# Side-chain preferences of a minibinder against an AIG2-like enzyme

A glutamate set among tyrosines marks the binding site on the target, a bacterial AIG2-like gamma-glutamyl cyclotransferase. The binder has 64 residues, arranged as two helices and a C-terminal loop. All structures and binding effects described here are computed, not measured.

Target sequence: MAQEPNVSLFSYGTLQLLSVQTALFKRPLQGTPDAMPGYRQTMIELTDPDVIAKSGTASHPMVIRTGDPADKVEGTVFLITEDELAAADKYEVSDYKRIQVRLQSGTDAWVYVEAGSHKAIRSHTKK

Starting binder: QLSRKLKKRNKKRMKQLLKLAEEAIKFYKETGTSEKNLKQVKKLYKELLRLYRNGKYFAMNFSL

Folding the sequences together gives this model.
Amino acid sequence: MAQEPNVSLFSYGTLQLLSVQTALFKRPLQGTPDAMPGYRQTMIELTDPDVIAKSGTASHPMVIRTGDPADKVEGTVFLITEDELAAADKYEVSDYKRIQVRLQSGTDAWVYVEAGSHKAIRSHTKK
Amino acid sequence: QLSRKLKKRNKKRMKQLLKLAEEAIKFYKETGTSEKNLKQVKKLYKELLRLYRNGKYFAMNFSL
Repeated sequence: MAQEPNVSLFSYGTLQLLSVQTALFKRPLQGTPDAMPGYRQTMIELTDPDVIAKSGTASHPMVIRTGDPADKVEGTVFLITEDELAAADKYEVSDYKRIQVRLQSGTDAWVYVEAGSHKAIRSHTKK
Repeated sequence: QLSRKLKKRNKKRMKQLLKLAEEAIKFYKETGTSEKNLKQVKKLYKELLRLYRNGKYFAMNFSL
């Protein structure tokens, strides 16, 4: 049956809220706590004065790839259908990219990461 | 630049989530299948609408 939930999707974001699951998929999701190693949530500074004034904040969280096995981002892995994954892709569009990762539990799961997140920490130290 | 790009992205995502919430509210009203889920989606819609109208596009991370 093509409609069985057999796709693992890791979320560190709003899909963890029941209200968002209900709005997007019309059903609560089955979720298990897990973590994505090699990534870290960091705060980027917002520099546009109009944005800062209207939002009331000068920073915004961003998940970046560090490659350090001591770093991890905690979240929840959900079982969803292929149709639900397609709907999530439509919601995310071009702002995020979908990659597959091995979670701390050993589960292979999809995750959305910001398209340029892994470049922010990249250094020239490789020889 | 990055701040304005993130603002545009978050504003767009709030509009998308508002529309999804409206559709879910209609679904639950028409089917009558879960008063609990209807209440939760109505709460989400009301809070998102308040934030959107007040320009609070960074009040939450809208990534799934």

Each trial is compared with the parent sequence, the best design up to that point. Mutations and numbered positions belong to the binder; three-letter names, such as Glu92 for that glutamate, denote target residues unless assigned to the binder.

## 1. Positions 23, 24 and 37

This trial changes glutamate 23 to tryptophan, alanine 24 to tyrosine and asparagine 37 to glutamine. The glutamate has no stable partner, the alanine meets Ala23 and Lys26, and the asparagine meets Thr22. The predicted effect is negative. The variant cannot be placed reliably, so its contacts offer no explanation.

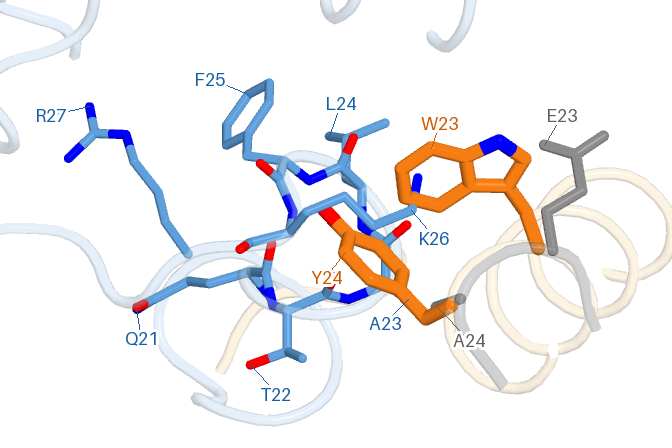
Alanine 24 to tyrosine and glutamate 23 to tryptophan, overlaid on the parent's pose near Ala23 and Lys26, with old side chains gray, new ones orange and target residues blue. Only one of the repeated predictions is pictured each time, with dashes for its possible hydrogen bonds; a bond that most other predictions lack is treated as absent in the text.

## 2. Position 24

Alanine 24 to tyrosine is tested alone, replacing the methyl group against Ala23 and Lys26. The predicted effect is neutral. The binder settles differently, its tyrosine touching Leu17 and hydrogen-bonding to the Gly13 and Thr14 backbone, perhaps because the original arrangement cannot house the ring.

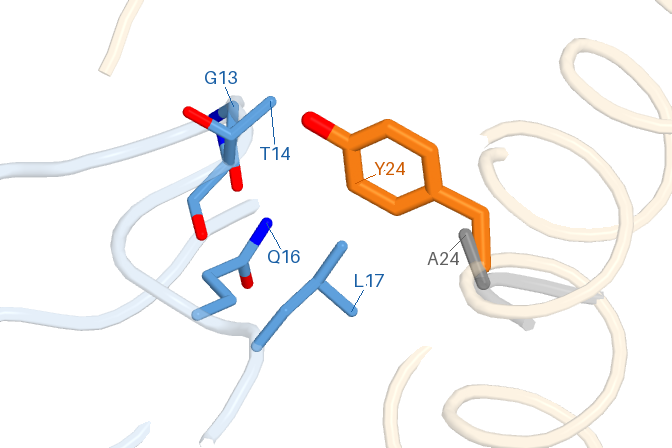
Alanine 24 to tyrosine near Gly13, Thr14 and Leu17, with the parent overlaid on the new pose.

## 3. Positions 13, 55 and 64

Arginine 13 to phenylalanine accompanies glycine 55 to threonine and leucine 64 to tyrosine. The arginine forms a salt bridge with Glu92, the glycine grazes Lys54, and the terminal leucine fills a pocket lined by Leu15, Leu24, Ala88, Tyr91 and Glu92. A strongly negative effect is predicted, with no reliable placement. Lost charge pairing or a crowded pocket could be responsible.

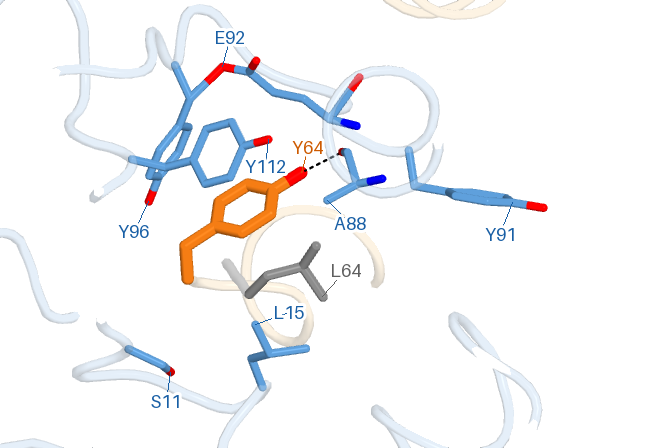
Leucine 64 to tyrosine among Leu15, Ala88, Tyr91 and Glu92.

## 4. Positions 3, 12 and 48

The mutations are serine 3 to tyrosine, lysine 12 to arginine and leucine 48 to isoleucine. In the first helix, the serine contacts Leu46, Thr47, Asp48 and Val51, and the lysine brushes Val93; the leucine, in the second, has no lasting contact. The predicted effect is strongly positive, and all three enter the parent sequence.

The tyrosine lies along Leu46 to Pro49 and hydrogen-bonds to Asp48, the arginine pairs with Asp95, and the isoleucine remains uninvolved. The binder's Arg4 switches its salt bridge from Asp48 to Asp50. Broader packing and added charge pairing plausibly help, though neither is isolated.

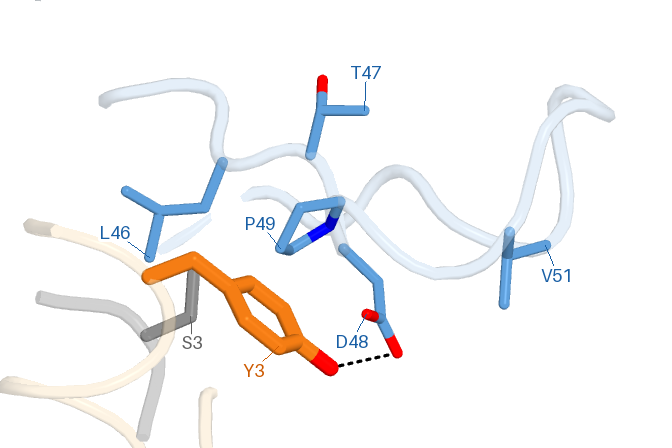
Serine 3 to tyrosine beside Leu46, Asp48 and Pro49.

## 5. Position 63

Serine 63 to tyrosine alters a loop residue that hydrogen-bonds to Thr14, Tyr96 and Tyr112. The predicted effect is strongly negative. The ring reaches Tyr12, Gly13 and Tyr96, but the bonds to Tyr96 and Tyr112 disappear, suggesting that its bulk unsettles the loop.

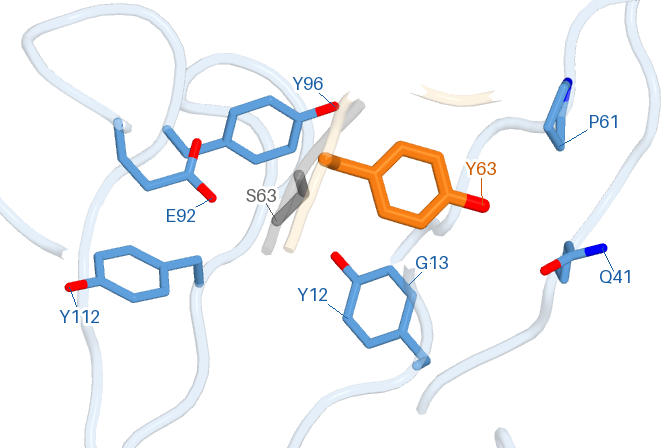
Serine 63 to tyrosine among Tyr12, Tyr96 and Tyr112.

## 6. Positions 2, 16 and 44

Leucine 2 to histidine joins glutamine 16 to arginine and leucine 44 to glycine. The original residues touch, respectively, Leu46 and Ile121, Tyr91, and Ser19 and Val20. Their combined predicted effect is negative. The arginine gains a salt bridge to Asp95, but histidine and glycine scarcely reach the target, so lost packing may outweigh that gain.

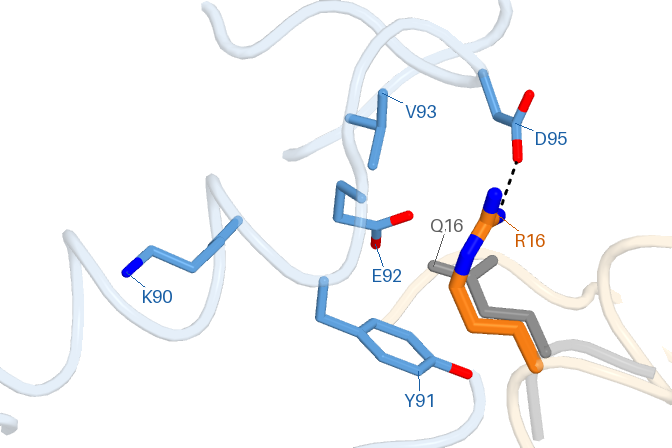
Glutamine 16 to arginine near Tyr91 and Asp95.

## 7. Positions 59, 63 and 64

The loop changes through alanine 59 to valine, serine 63 to tryptophan and leucine 64 to phenylalanine. The alanine skims Pro61, while the serine and leucine both hydrogen-bond to Thr14. The effect is predicted to be strongly negative. Valine makes no steady contact, tryptophan retains only Thr14, and phenylalanine loses the leucine's backbone hydrogen bonds. Either ring may overfill the site.

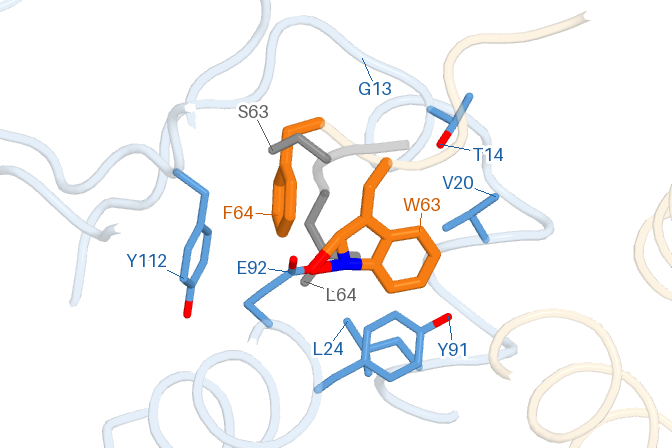
Leucine 64 to phenylalanine and serine 63 to tryptophan near Thr14, Glu92 and Tyr112.

## 8. Position 64

Leucine 64 to valine shortens the pocket residue, whose backbone bonds to Ser11, Thr14, Leu15 and Glu92. A negative effect is predicted. Valine touches Glu92, Tyr96 and Tyr112 but no longer Leu15, Leu24, Ala88 or Tyr91; it is probably too short to reach this hydrophobic lining.

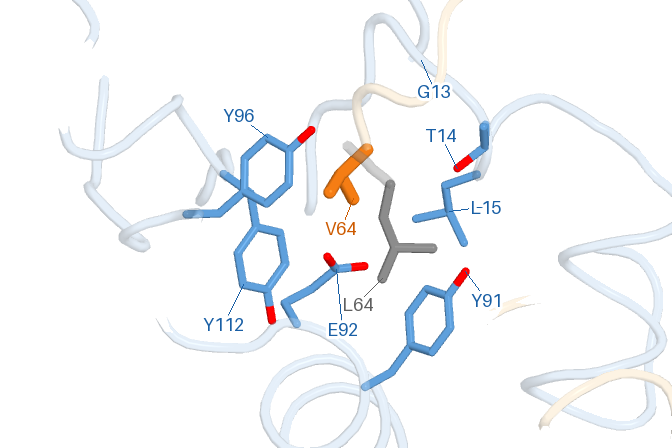
Leucine 64 to valine among Leu15, Glu92 and Tyr112.

## 9. Position 44

Leucine 44 to glutamate places a charge where the second helix rests on Ser19 and Val20. The predicted effect is positive, and the mutation joins the parent sequence. Glutamate lies against Leu17 and Leu18 and hydrogen-bonds to Ser19 and the backbone of Leu18 and Ser19. Backbone amides near the start of a helix often lack partners, which may explain why a carboxylate suits this spot.

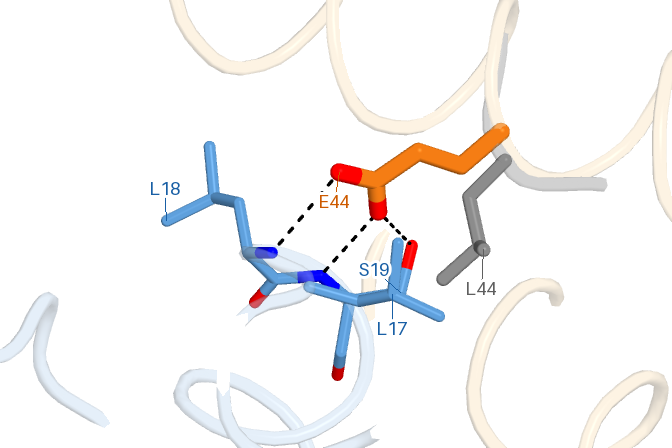
Leucine 44 to glutamate beside Leu17, Leu18 and Ser19, with the previous parent overlaid on the new pose.

## 10. Position 13

Arginine 13 to lysine modifies a residue that now pairs with Glu92 and Asp95 and leans on Tyr91 and Tyr96. The predicted effect is negligible. Lysine keeps only the Glu92 salt bridge, suggesting that the charge matters more than arginine's other contacts.

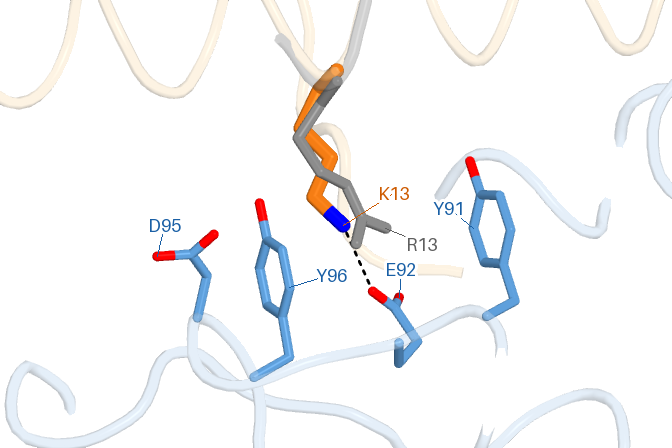
Arginine 13 to lysine near Glu92 and Asp95.

## 11. Position 23

Glutamate 23 to isoleucine replaces a side chain that only grazes Ala23. A neutral effect is predicted. Isoleucine rests against Ala23, but this small peripheral contact apparently adds little.

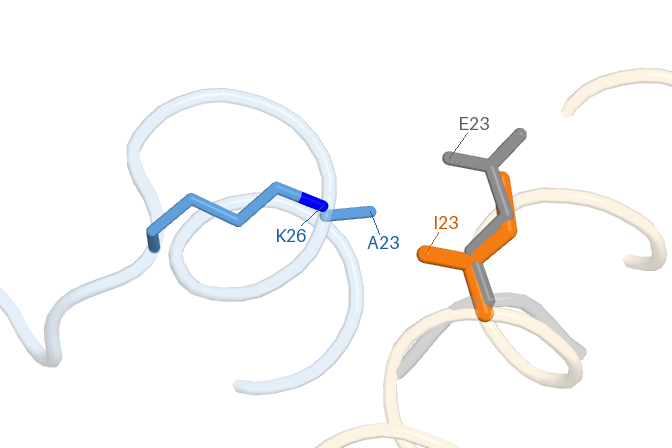
Glutamate 23 to isoleucine beside Ala23 and Lys26.

## 12. Positions 1, 5 and 63

This trial combines glutamine 1 to serine, lysine 5 to tyrosine and serine 63 to proline. Of the original residues, only the last has steady partners, Thr14 and Tyr96. Overall, the predicted effect is neutral. The new serine hardly engages, while tyrosine meets His118 and Ile121. Proline keeps a backbone bond to Thr14 and nestles among Tyr12, Tyr96 and Tyr112, probably tolerated because it is compact.

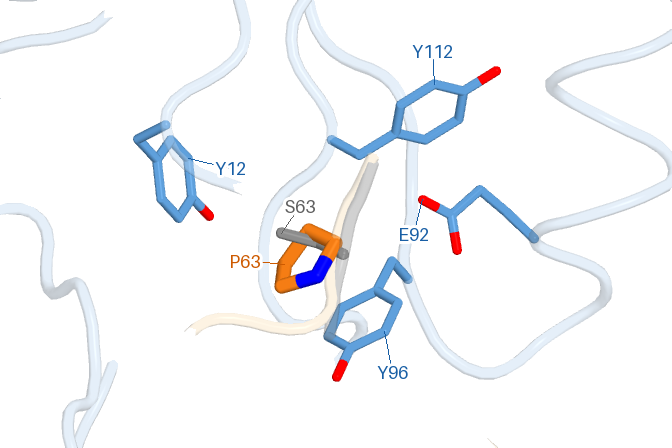
Serine 63 to proline among Tyr12, Tyr96 and Tyr112.

## 13. Position 23

Glutamate 23 to tyrosine revisits the marginal contact with Ala23. Essentially no effect is predicted. The ring covers Ala23 and Lys26, but the binder's Phe27 loses Lys26, so one contact may simply replace another.

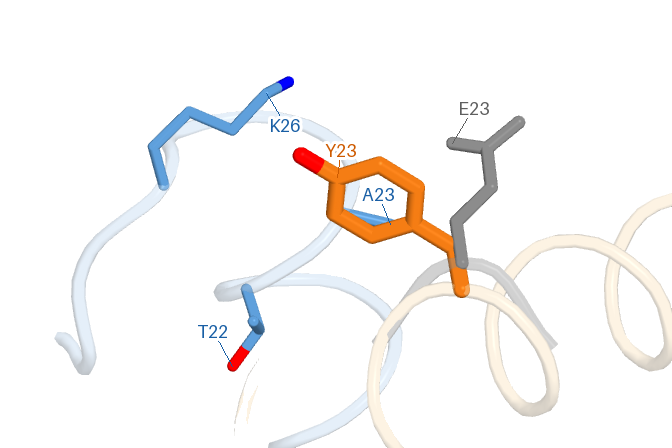
Glutamate 23 to tyrosine near Thr22, Ala23 and Lys26.

## 14. Position 4

Arginine 4 to lysine alters the residue that touches Pro49 and pairs with Asp50. Its predicted effect is neutral. Lysine preserves both interactions, so either basic side chain seems adequate.

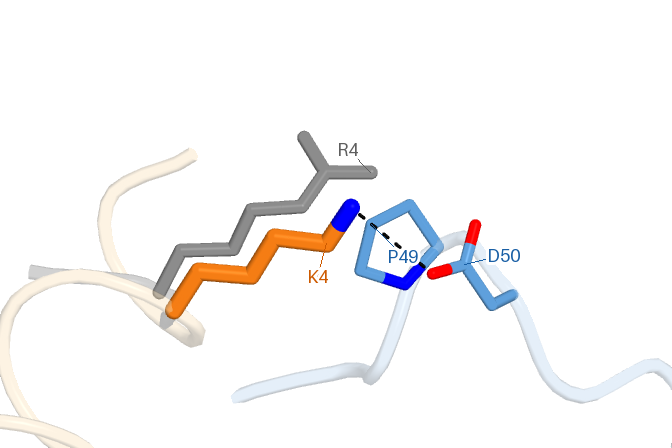
Arginine 4 to lysine beside Pro49 and Asp50.

## 15. Position 27

Phenylalanine 27 to leucine removes a ring lying against Thr22 and Lys26. The predicted effect is negligible. Leucine retains only Thr22, implying that the Lys26 contact is dispensable.

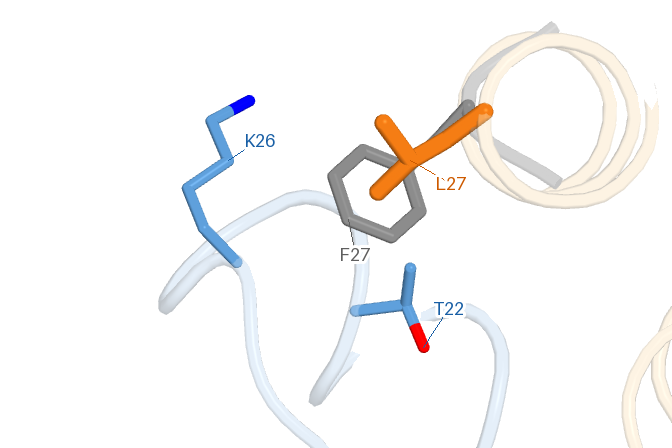
Phenylalanine 27 to leucine near Thr22 and Lys26.

## 16. Positions 20, 24 and 64

Leucine 20 to lysine comes with alanine 24 to isoleucine and leucine 64 to alanine. The first leucine covers Val20, Ala23, Leu24 and Tyr91, the alanine now meets Ser19 and Thr22, and the second leucine fills the pocket. The prediction is a strongly negative effect. Isoleucine touches Thr22 and Ala23, lysine loses Val20 and Leu24, and the terminal alanine no longer packs against Leu15, Leu24 or Ala88. Reduced hydrophobic burial is a likely cause, although the contributions cannot be separated.

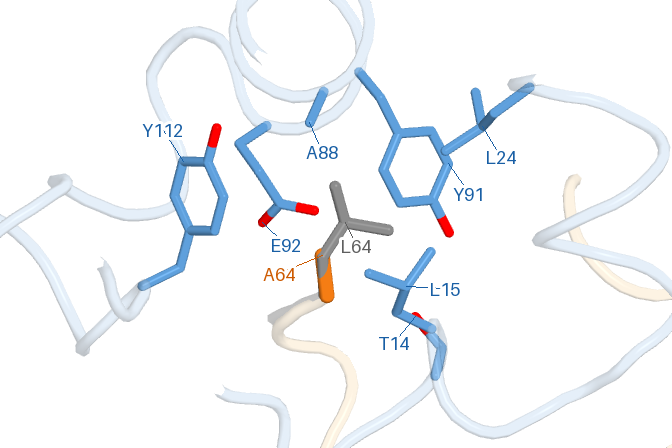
Leucine 64 to alanine among Leu15, Leu24, Ala88 and Tyr91.

## 17. Positions 20, 27 and 61

The mutations are leucine 20 to phenylalanine, phenylalanine 27 to asparagine and asparagine 61 to valine. In the parent sequence, position 20 covers the patch around Val20, position 27 meets Thr22 and Lys26, and position 61 touches Tyr12 and Pro61 and hydrogen-bonds to Gln41. The predicted effect is neutral. These positions lose Leu24, Lys26 and Gln41, respectively, but their remaining packing may suffice.

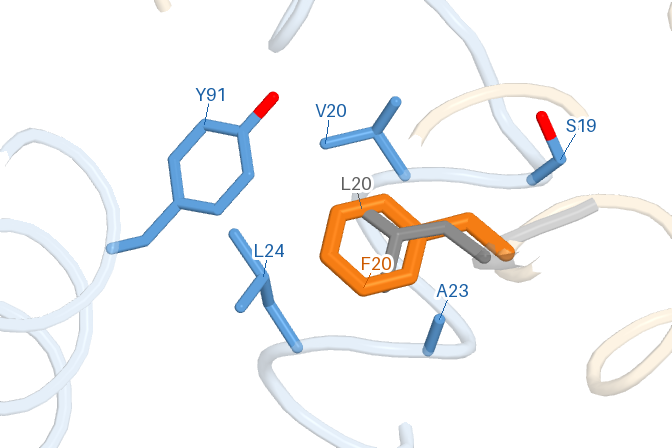
Leucine 20 to phenylalanine near Val20, Ala23, Leu24 and Tyr91.

## What the predictions favor

The best design comes from trial 9 and ranks far above the start in predicted binding. It carries serine 3 to tyrosine, lysine 12 to arginine, leucine 44 to glutamate and leucine 48 to isoleucine.

Final binder: QLYRKLKKRNKRRMKQLLKLAEEAIKFYKETGTSEKNLKQVKKEYKEILRLYRNGKYFAMNFSL

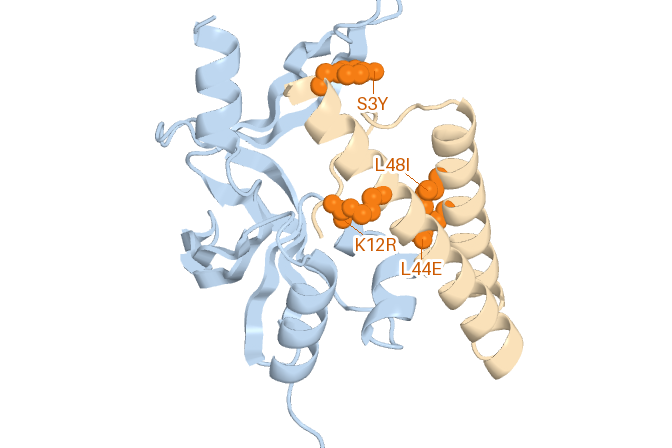
The final complex, with the target pale blue, the binder pale orange and side chains differing from the start as orange spheres.

The predictions favor a terminal loop held by backbone bonds to Thr14, with a compact residue at position 63 and leucine in the pocket at 64. Along the first helix, the favored designs place basic side chains at 4, 9, 12 and 13 against Asp50, Glu114, Asp95 and Glu92, and a hydrophobic one at 20. Tyrosine at 3 and arginine at 12 are supported only as part of a combined change. In the second helix, hydrogen-bonding glutamate is preferred to leucine at 44.

Positions 23 and 27 accept substitutions without predicted gain. The changes to avoid are large aromatic rings at 63 and a shorter side chain at 64; rings at 64, lysine at 20 and glycine at 44 are also suspect, though tested only alongside other mutations.